Substitutions in a minibinder against an archaeal DUF1805 protein

The target is a DUF1805 domain-containing protein from Archaea.

Target sequence: MEETVDLDGKKYTGIRFELGNVPLLILKVKSGYVACSYIDKATAEKLGDIACFVSGVKSYDDMYKAKVKCATQWAEDLGIREGMSVKKALELIDAYQEKP

Starting binder: GIEATVKTAKELENFLEKLLEKIRELGLKNAEVEADIKEEGDEVVIELEIKFAEGDGELELEVEIRLPKKEMKKNRSKIYEDIRYFMKQVRKQ

Folding the sequences together gives this model.
């Protein structure tokens, strides 16, 4: 389900779906997202997504406290790198201004 | 396929604008678009694959754009933004 998630005083769009043995989890802002490993990086990269990925998360809180495992080149252009906190990655994506 | 070599980020922007105009003139809809950006020697190669529904079939447009690696390093964010904007506009058809 898509829902508003409040984390550290900021609001995100959260997607949680009980897909299989673990939940599919995404935290979105306007210009990009952080996703669990069910979402394929290579596909996201070819589609032009500003996206980064985490593993081993079972809740939005787990995801928010996690470290970036990998990112699309589009997200790397914003300075996002492996080992960066998800909180920082979301701040960088949220600050990015896309052309309308 | 379409092949282009550009020397600057501005030339790339202009090429993408003209390509978008041509796509719109053809009236092609339901586009899927993918981008792959690689380094080959002193060049960066931008590959765009654009697929359209056409009757019962599918039309595919393959575009290859080459630009200097140094130009990409100098203007990376603008170039990435312009490519993502192009992809977004193609999908809006």
């Amino acid at each position: 389900m898509e829902e508003t998630v409040d984390l550290d005083g900021k609001k995100y769009t959260g997607i949680r779906f009980e897909l299989g043995n673990v939940p599919l989890l995404i935290l979105k802002v306007k210009s990009g997202y952080v996703a669990c490993s069910y979402i394929d990086k290579a596909t996201a990269e070819k589609l032009g997504d500003i996206a980064c990925f985490v593993s081993g998360v079972k809740s939005y809180d787990d995801m928010y406290k996690a470290k970036v495992k990998c990112a699309t080149q589009w997200a790397e252009d914003l300075g996002i790198r492996e080992g960066m906190s998800v909180k920082k990655a979301l701040e960088l994506i949220d600050a990015y201004q896309e052309k309308p | 396929g379409i092949e282009a070599t550009v020397k600057t980020a501005k030339e790339l922007e202009n090429f993408l604008e003209k390509l978008l105009e041509k796509i719109r003139e053809l009236g092609l809809k339901n586009a899927e678009v993918e981008a792959d950006i690689k380094e080959e020697g002193d060049e960066v190669v931008i590959e765009l694959e654009i697929k359209f529904a056409e009757g019962d079939g599918e039309l595919e447009l393959e575009v290859e754009i080459r630009l200097p690696k140094k130009e990409m390093k100098k203007n990376r964010s603008k170039i990435y933004e312009d490519i993502r904007y192009f992809m977004k506009q193609v999908r809006k058809q």

None of these binders has been made or tested, so all structures and outcomes are computed predictions.

Problem: Binder R84 touches target G48, I50, W74 and E98, binder K88 bonds with target E98 and K99, and binder K92 grazes target P100. What do R84→S, K88→W and K92→V do together?

Solution: The variant ranks far worse and cannot be placed reliably. Losing the salt bridges to target E98 may contribute. The starting binder remains the parent sequence.

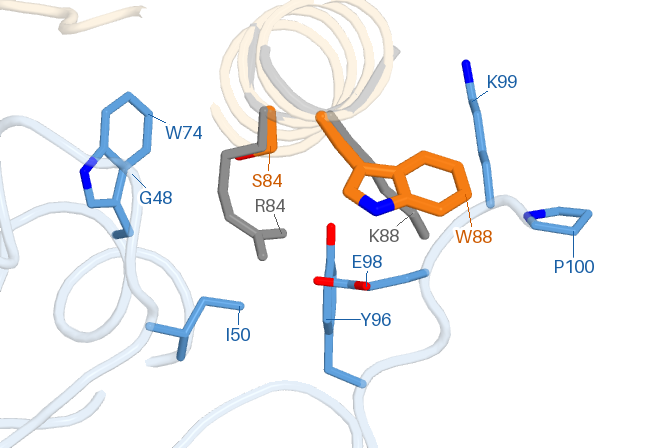
R84→S and K88→W overlaid on the parent's pose near target W74 and E98, with old side chains gray, new ones orange and target residues blue. Here and below, any dashes link polar atoms that lie close in one sampled model; only those that persist from model to model count as bonds in the text.

Problem: Binder A35, on the second strand, hydrogen-bonds backbone to backbone with target K46. How does A35→W fare?

Solution: It scores far below the parent sequence. No dependable complex emerges, perhaps because the indole lacks room where the backbones meet.

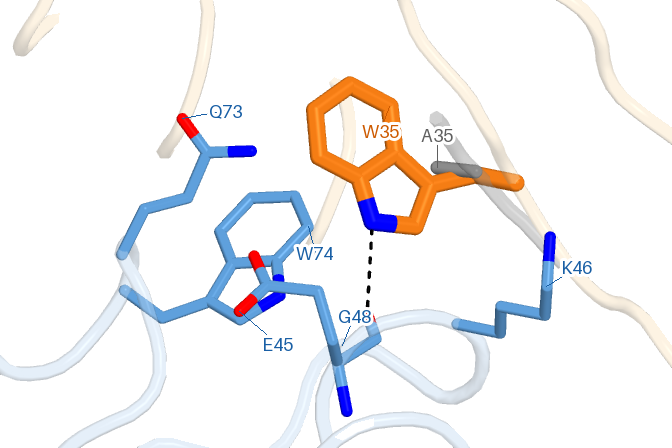
A35→W beside target K46 and W74.

Problem: Binder S77, in the second helix, hydrogen-bonds to target D77. What follows from S77→P?

Solution: Predicted affinity is lower. Proline only brushes target D77, cannot donate a hydrogen bond, and may strain the helix.

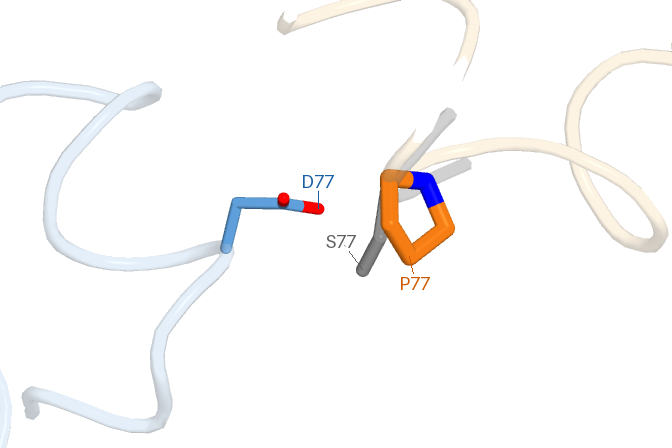
S77→P beside target D77.

Problem: Binder D82 forms a salt bridge with target K99. What does D82→A do?

Solution: The ranking is essentially unchanged, and the parent sequence stays. Alanine makes no lasting contact, while binder I37 gains one with target Q73. The bridge appears dispensable.

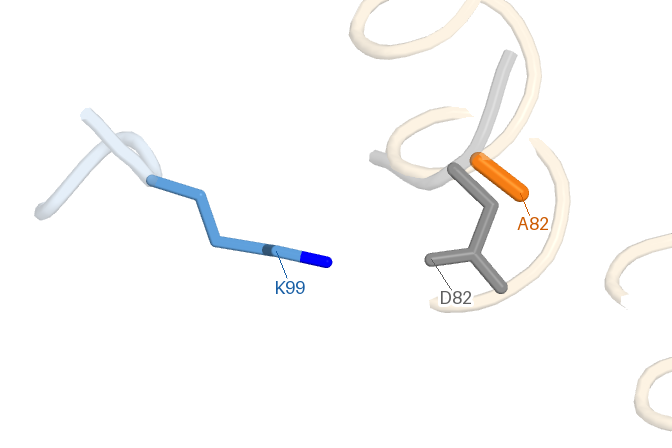
D82→A near target K99.

Problem: Binder S77 offers target D77 a hydrogen bond. What happens with S77→H?

Solution: This variant ranks better and becomes the parent sequence. Histidine keeps the bond and also rests against target D77, while binder E81 gains a hydrogen bond to target Y96. A larger polar side chain probably fills the site better.

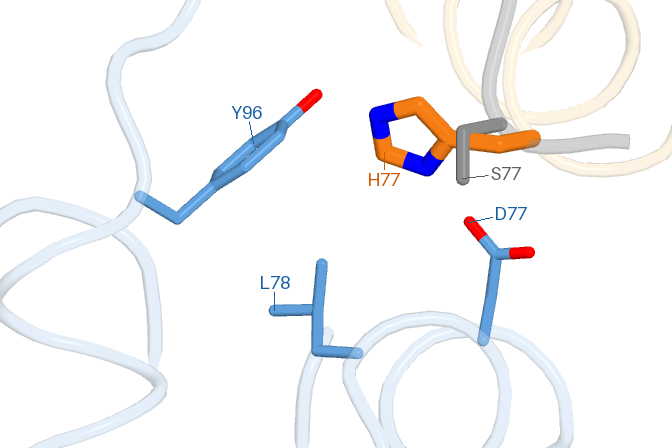
S77→H near target D77 and Y96.

Problem: Binder Y80 lies against target Q73, W74 and D77, hydrogen-bonding to Q73. How does Y80→A compare?

Solution: The modelled interface deteriorates. Alanine touches only target W74, binder H77 loses its hydrogen bond, and binder R84 loses its salt bridge. The ring seems to support its neighbours as well as cover the target.

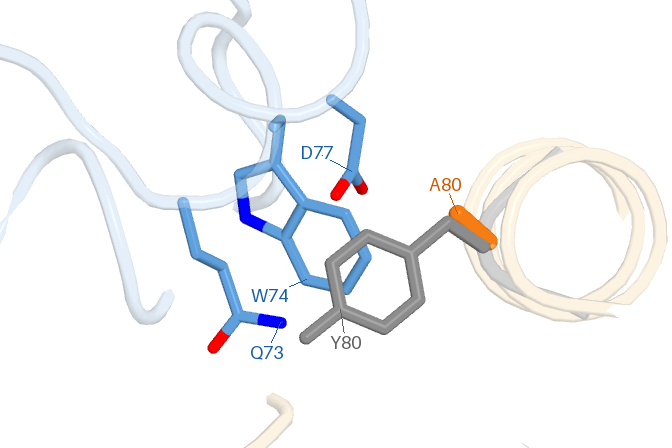
Y80→A beside target Q73, W74 and D77.

Problem: Binder A35 meets target K46 through its backbone. What comes of A35→L?

Solution: Predicted affinity is much lower. Leucine keeps that bond and reaches target W74, but binder E34 loses target K46 and binder I83 loses target W74, which suggests crowding.

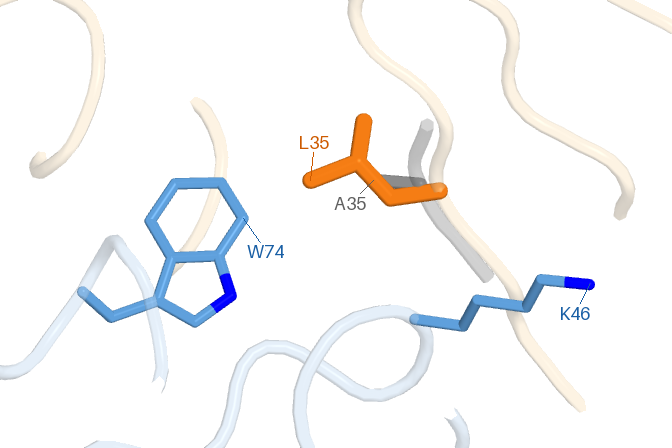
A35→L near target K46 and W74.

Problem: At the same backbone contact with target K46, what does the unbranched side chain of A35→M do?

Solution: It too ranks far worse. Methionine retains the bond and touches target W74, while binder I37 and I83 lose that ring. Even flexible bulk apparently displaces useful packing.

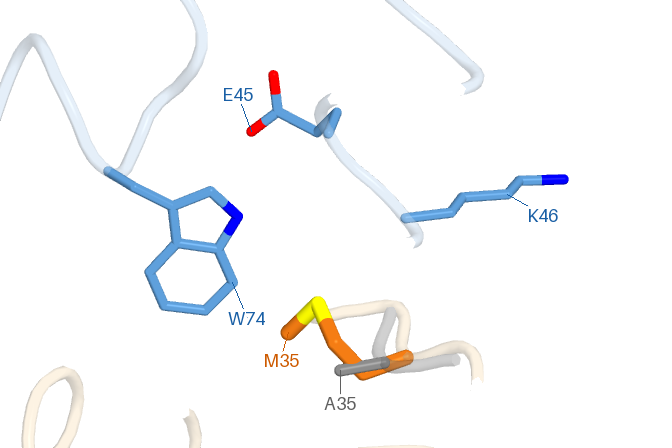
A35→M near target E45, K46 and W74.

Problem: Binder E34 touches target K46, binder I83 touches target W74, and binder R91 hydrogen-bonds to the backbone of target L47. What about E34→K, I83→L and R91→K?

Solution: The variant scores below the parent sequence. Those contacts persist and K34 adds target L47, but binder E81 loses its bond to target Y96. The contacts do not clearly explain the decline.

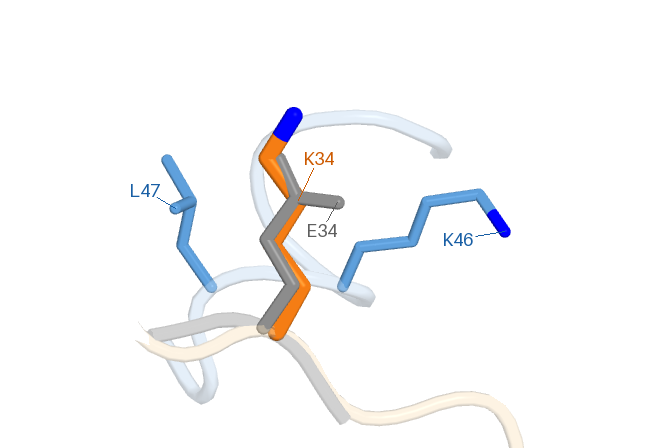
E34→K beside target K46 and L47.

Problem: Binder R84 now nestles among target G48, I50, W74 and Y96, with a hydrogen bond to Y96 and a salt bridge to E98. How does R84→F rank?

Solution: Far worse, with no trustworthy placement. Phenylalanine offers bulk but neither charge nor side-chain hydrogen bonds, which this site probably needs.

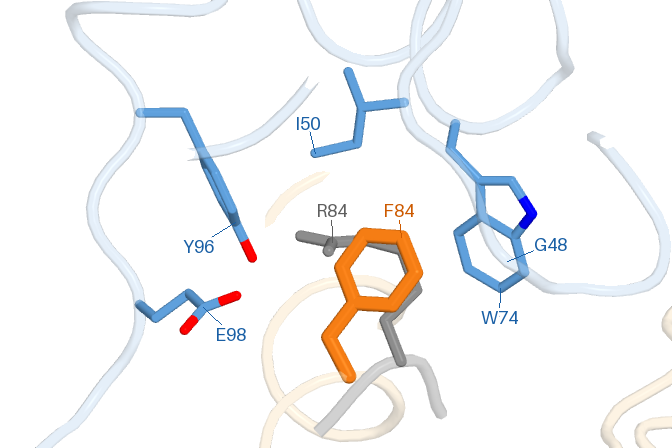
R84→F among target I50, W74, Y96 and E98.

Problem: What if R84→Q puts a neutral, polar side chain among those same target residues?

Solution: The variant is predicted to bind much more weakly, and its position is uncertain. Glutamine can hydrogen-bond, but likely lacks the necessary reach and charge.

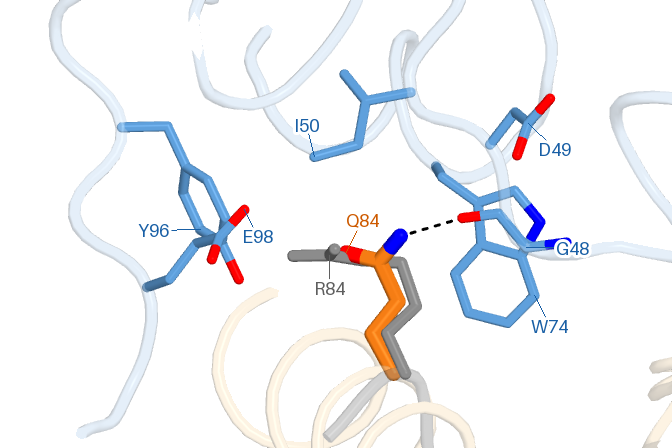
R84→Q among target G48, W74, Y96 and E98.

Problem: Binder K18 has no stable target contact, binder H77 bonds with target D77, and binder Y85 leans on target K99. What do K18→N, H77→Y and Y85→P bring?

Solution: Together they score far below the parent sequence, without a reliable bound structure. Proline within the contact helix is a plausible cause, though its effect is not isolated.

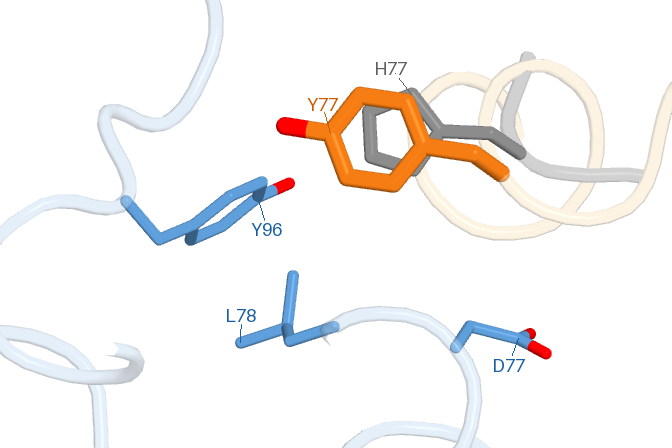
H77→Y near target D77, L78 and Y96.

Problem: Binder E34 touches target K46, binder H77 engages target D77, and binder Y80 covers target Q73, W74 and D77. How do E34→F, H77→Y and Y80→E fare?

Solution: The modelled interface deteriorates sharply. F34 touches target K46 and L47, and Y77 trades target D77 for Y96. E80 retains target Q73 and W74 but brings negative charge close to D77, probably causing repulsion. Binder I83 also loses its packing, and binder R84 its salt bridge.

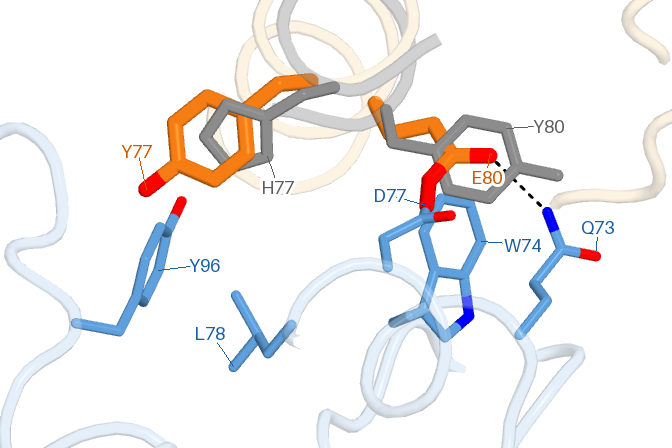
Y80→E and H77→Y near target Q73, D77 and Y96.

Problem: Binder V33 skims target K46 and L47, binder R76 grazes target D77, and binder Y85 rests on target K99. What results from V33→I, R76→N and Y85→W?

Solution: Predicted affinity is higher, and all three substitutions enter the parent sequence. Their own contacts look much the same. Binder H77 gains a backbone hydrogen bond with target D77 and binder M87 reaches target W74, while binder Y80 and E81 lose hydrogen bonds. The helix may settle more favorably, but no single substitution can be credited.

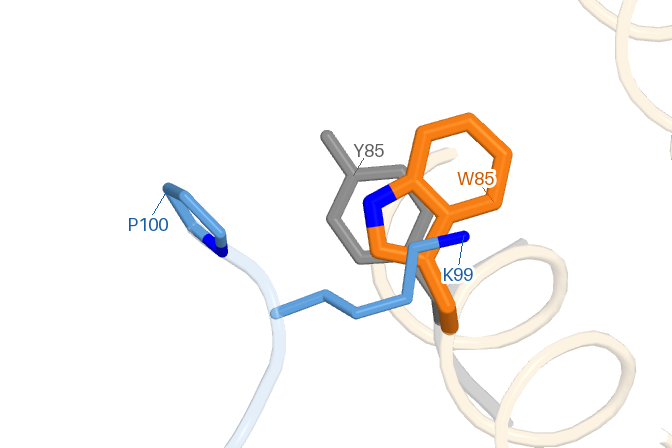
Y85→W beside target K99 and P100.

Problem: Binder R84 bonds to the backbone of target G48, lies against I50 and W74, and pairs with E98. What does R84→K do?

Solution: It ranks far worse and yields no convincing complex. Charge alone seems insufficient, suggesting that arginine's flat, hydrogen-bonding guanidinium group matters.

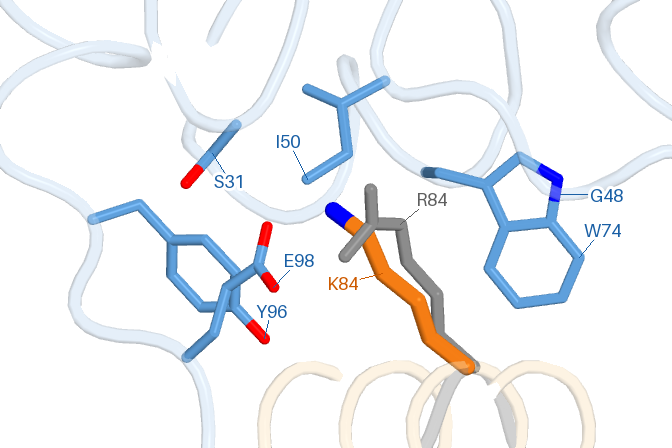
R84→K overlaid on the parent's pose near target G48, W74 and E98.

Problem: Binder E81 rests against target K99. What happens with E81→W?

Solution: The variant is predicted to bind much more tightly and becomes the parent sequence. Tryptophan spreads across target Y96, E98 and K99 and hydrogen-bonds to the backbone of Q97. Binder Y80, R84 and W85 gain hydrogen bonds to target Q73, Y96 and the P100 backbone respectively, although binder H77 loses a backbone bond. The broad indole probably steadies the target's terminal loop.

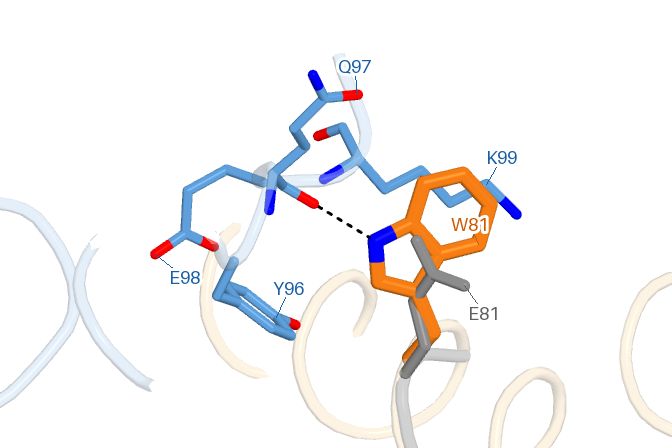
E81→W beside target Y96, Q97, E98 and K99.

Problem: Binder H77 presses against target D77 and hydrogen-bonds to its side chain and backbone. How does H77→S fare in this setting?

Solution: It scores below the parent sequence. Serine keeps a hydrogen bond but gives up the other contacts, and binder M87 leaves target W74. Histidine's extra reach still appears useful.

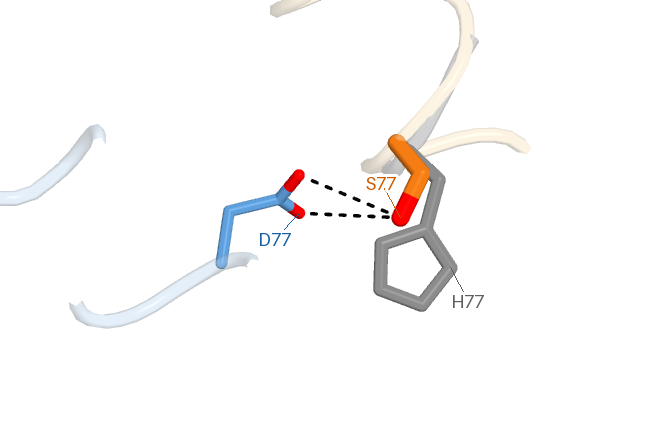
H77→S beside target D77.

Problem: Binder N76 and H77 hydrogen-bond to target D77, and binder W81 spans target Y96 to K99. What follows from N76→R, H77→S and W81→A?

Solution: Predicted affinity is far lower, and the binder finds no dependable position. H77→S alone costs less, so the other substitutions likely add to the loss, plausibly through removal of the indole.

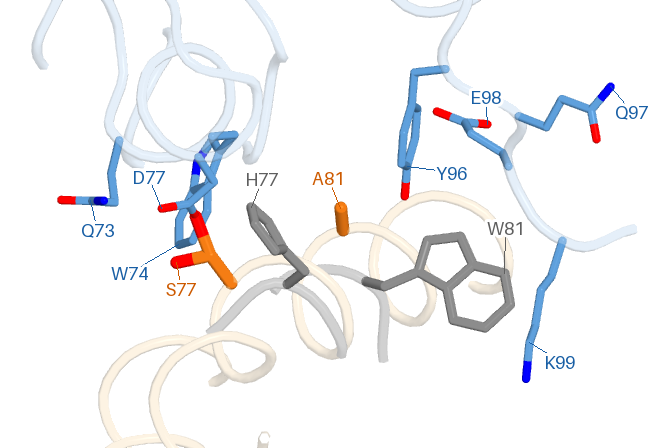
W81→A and H77→S near target D77, Y96 and K99.

Problem: Binder I37, on the second strand, sits against target Q73 and W74. What is the effect of I37→Y?

Solution: The modelled interface deteriorates greatly. Tyrosine scarcely reaches target W74. Binder N76, Y80 and W81 find new contacts, but binder E13, E34 and N76 lose theirs with target K99, K46 and D77 respectively. The larger ring may shift the whole binder.

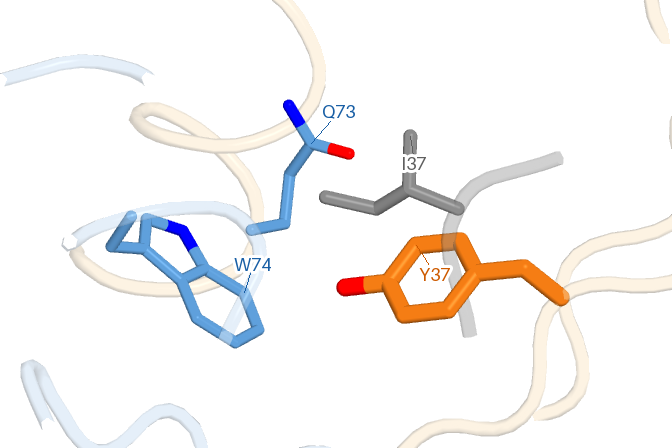
I37→Y near target Q73 and W74.

The best design carries V33→I, R76→N, S77→H, E81→W and Y85→W, and ranks far better than the starting binder.

Final sequence: GIEATVKTAKELENFLEKLLEKIRELGLKNAEIEADIKEEGDEVVIELEIKFAEGDGELELEVEIRLPKKEMKKNNHKIYWDIRWFMKQVRKQ

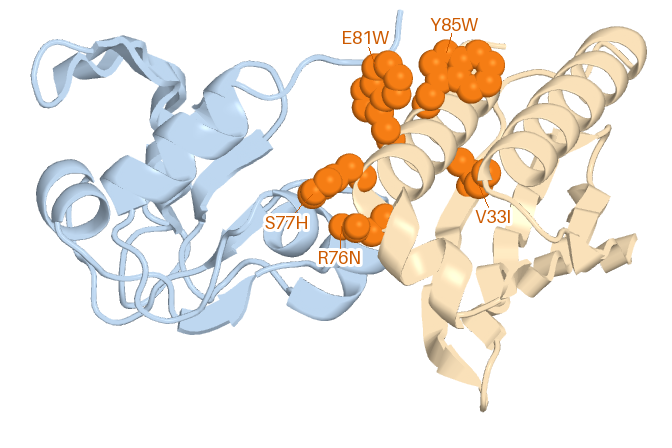
The final complex, with the target pale blue, the binder pale orange and substituted side chains as orange spheres.

The predictions favor a binder that surrounds target W74 with I37, Y80, I83, R84 and M87. At binder position 84 they favor arginine, which combines packing, hydrogen bonds and a salt bridge to target E98. They also favor tryptophan at 81 against the target's terminal loop, histidine at 77 against target D77, and tyrosine at 80. On the binder's strand, a small alanine suits position 35, where the backbone pairs with target K46, and isoleucine suits 37. The salt bridge from binder D82 appears optional.

The predictions argue against added bulk at 35 or 37 and against replacing R84, even with lysine. Proline in the contact helix also looks unfavorable, as does an acid at 80 beside target D77, though the acid appears only alongside other substitutions.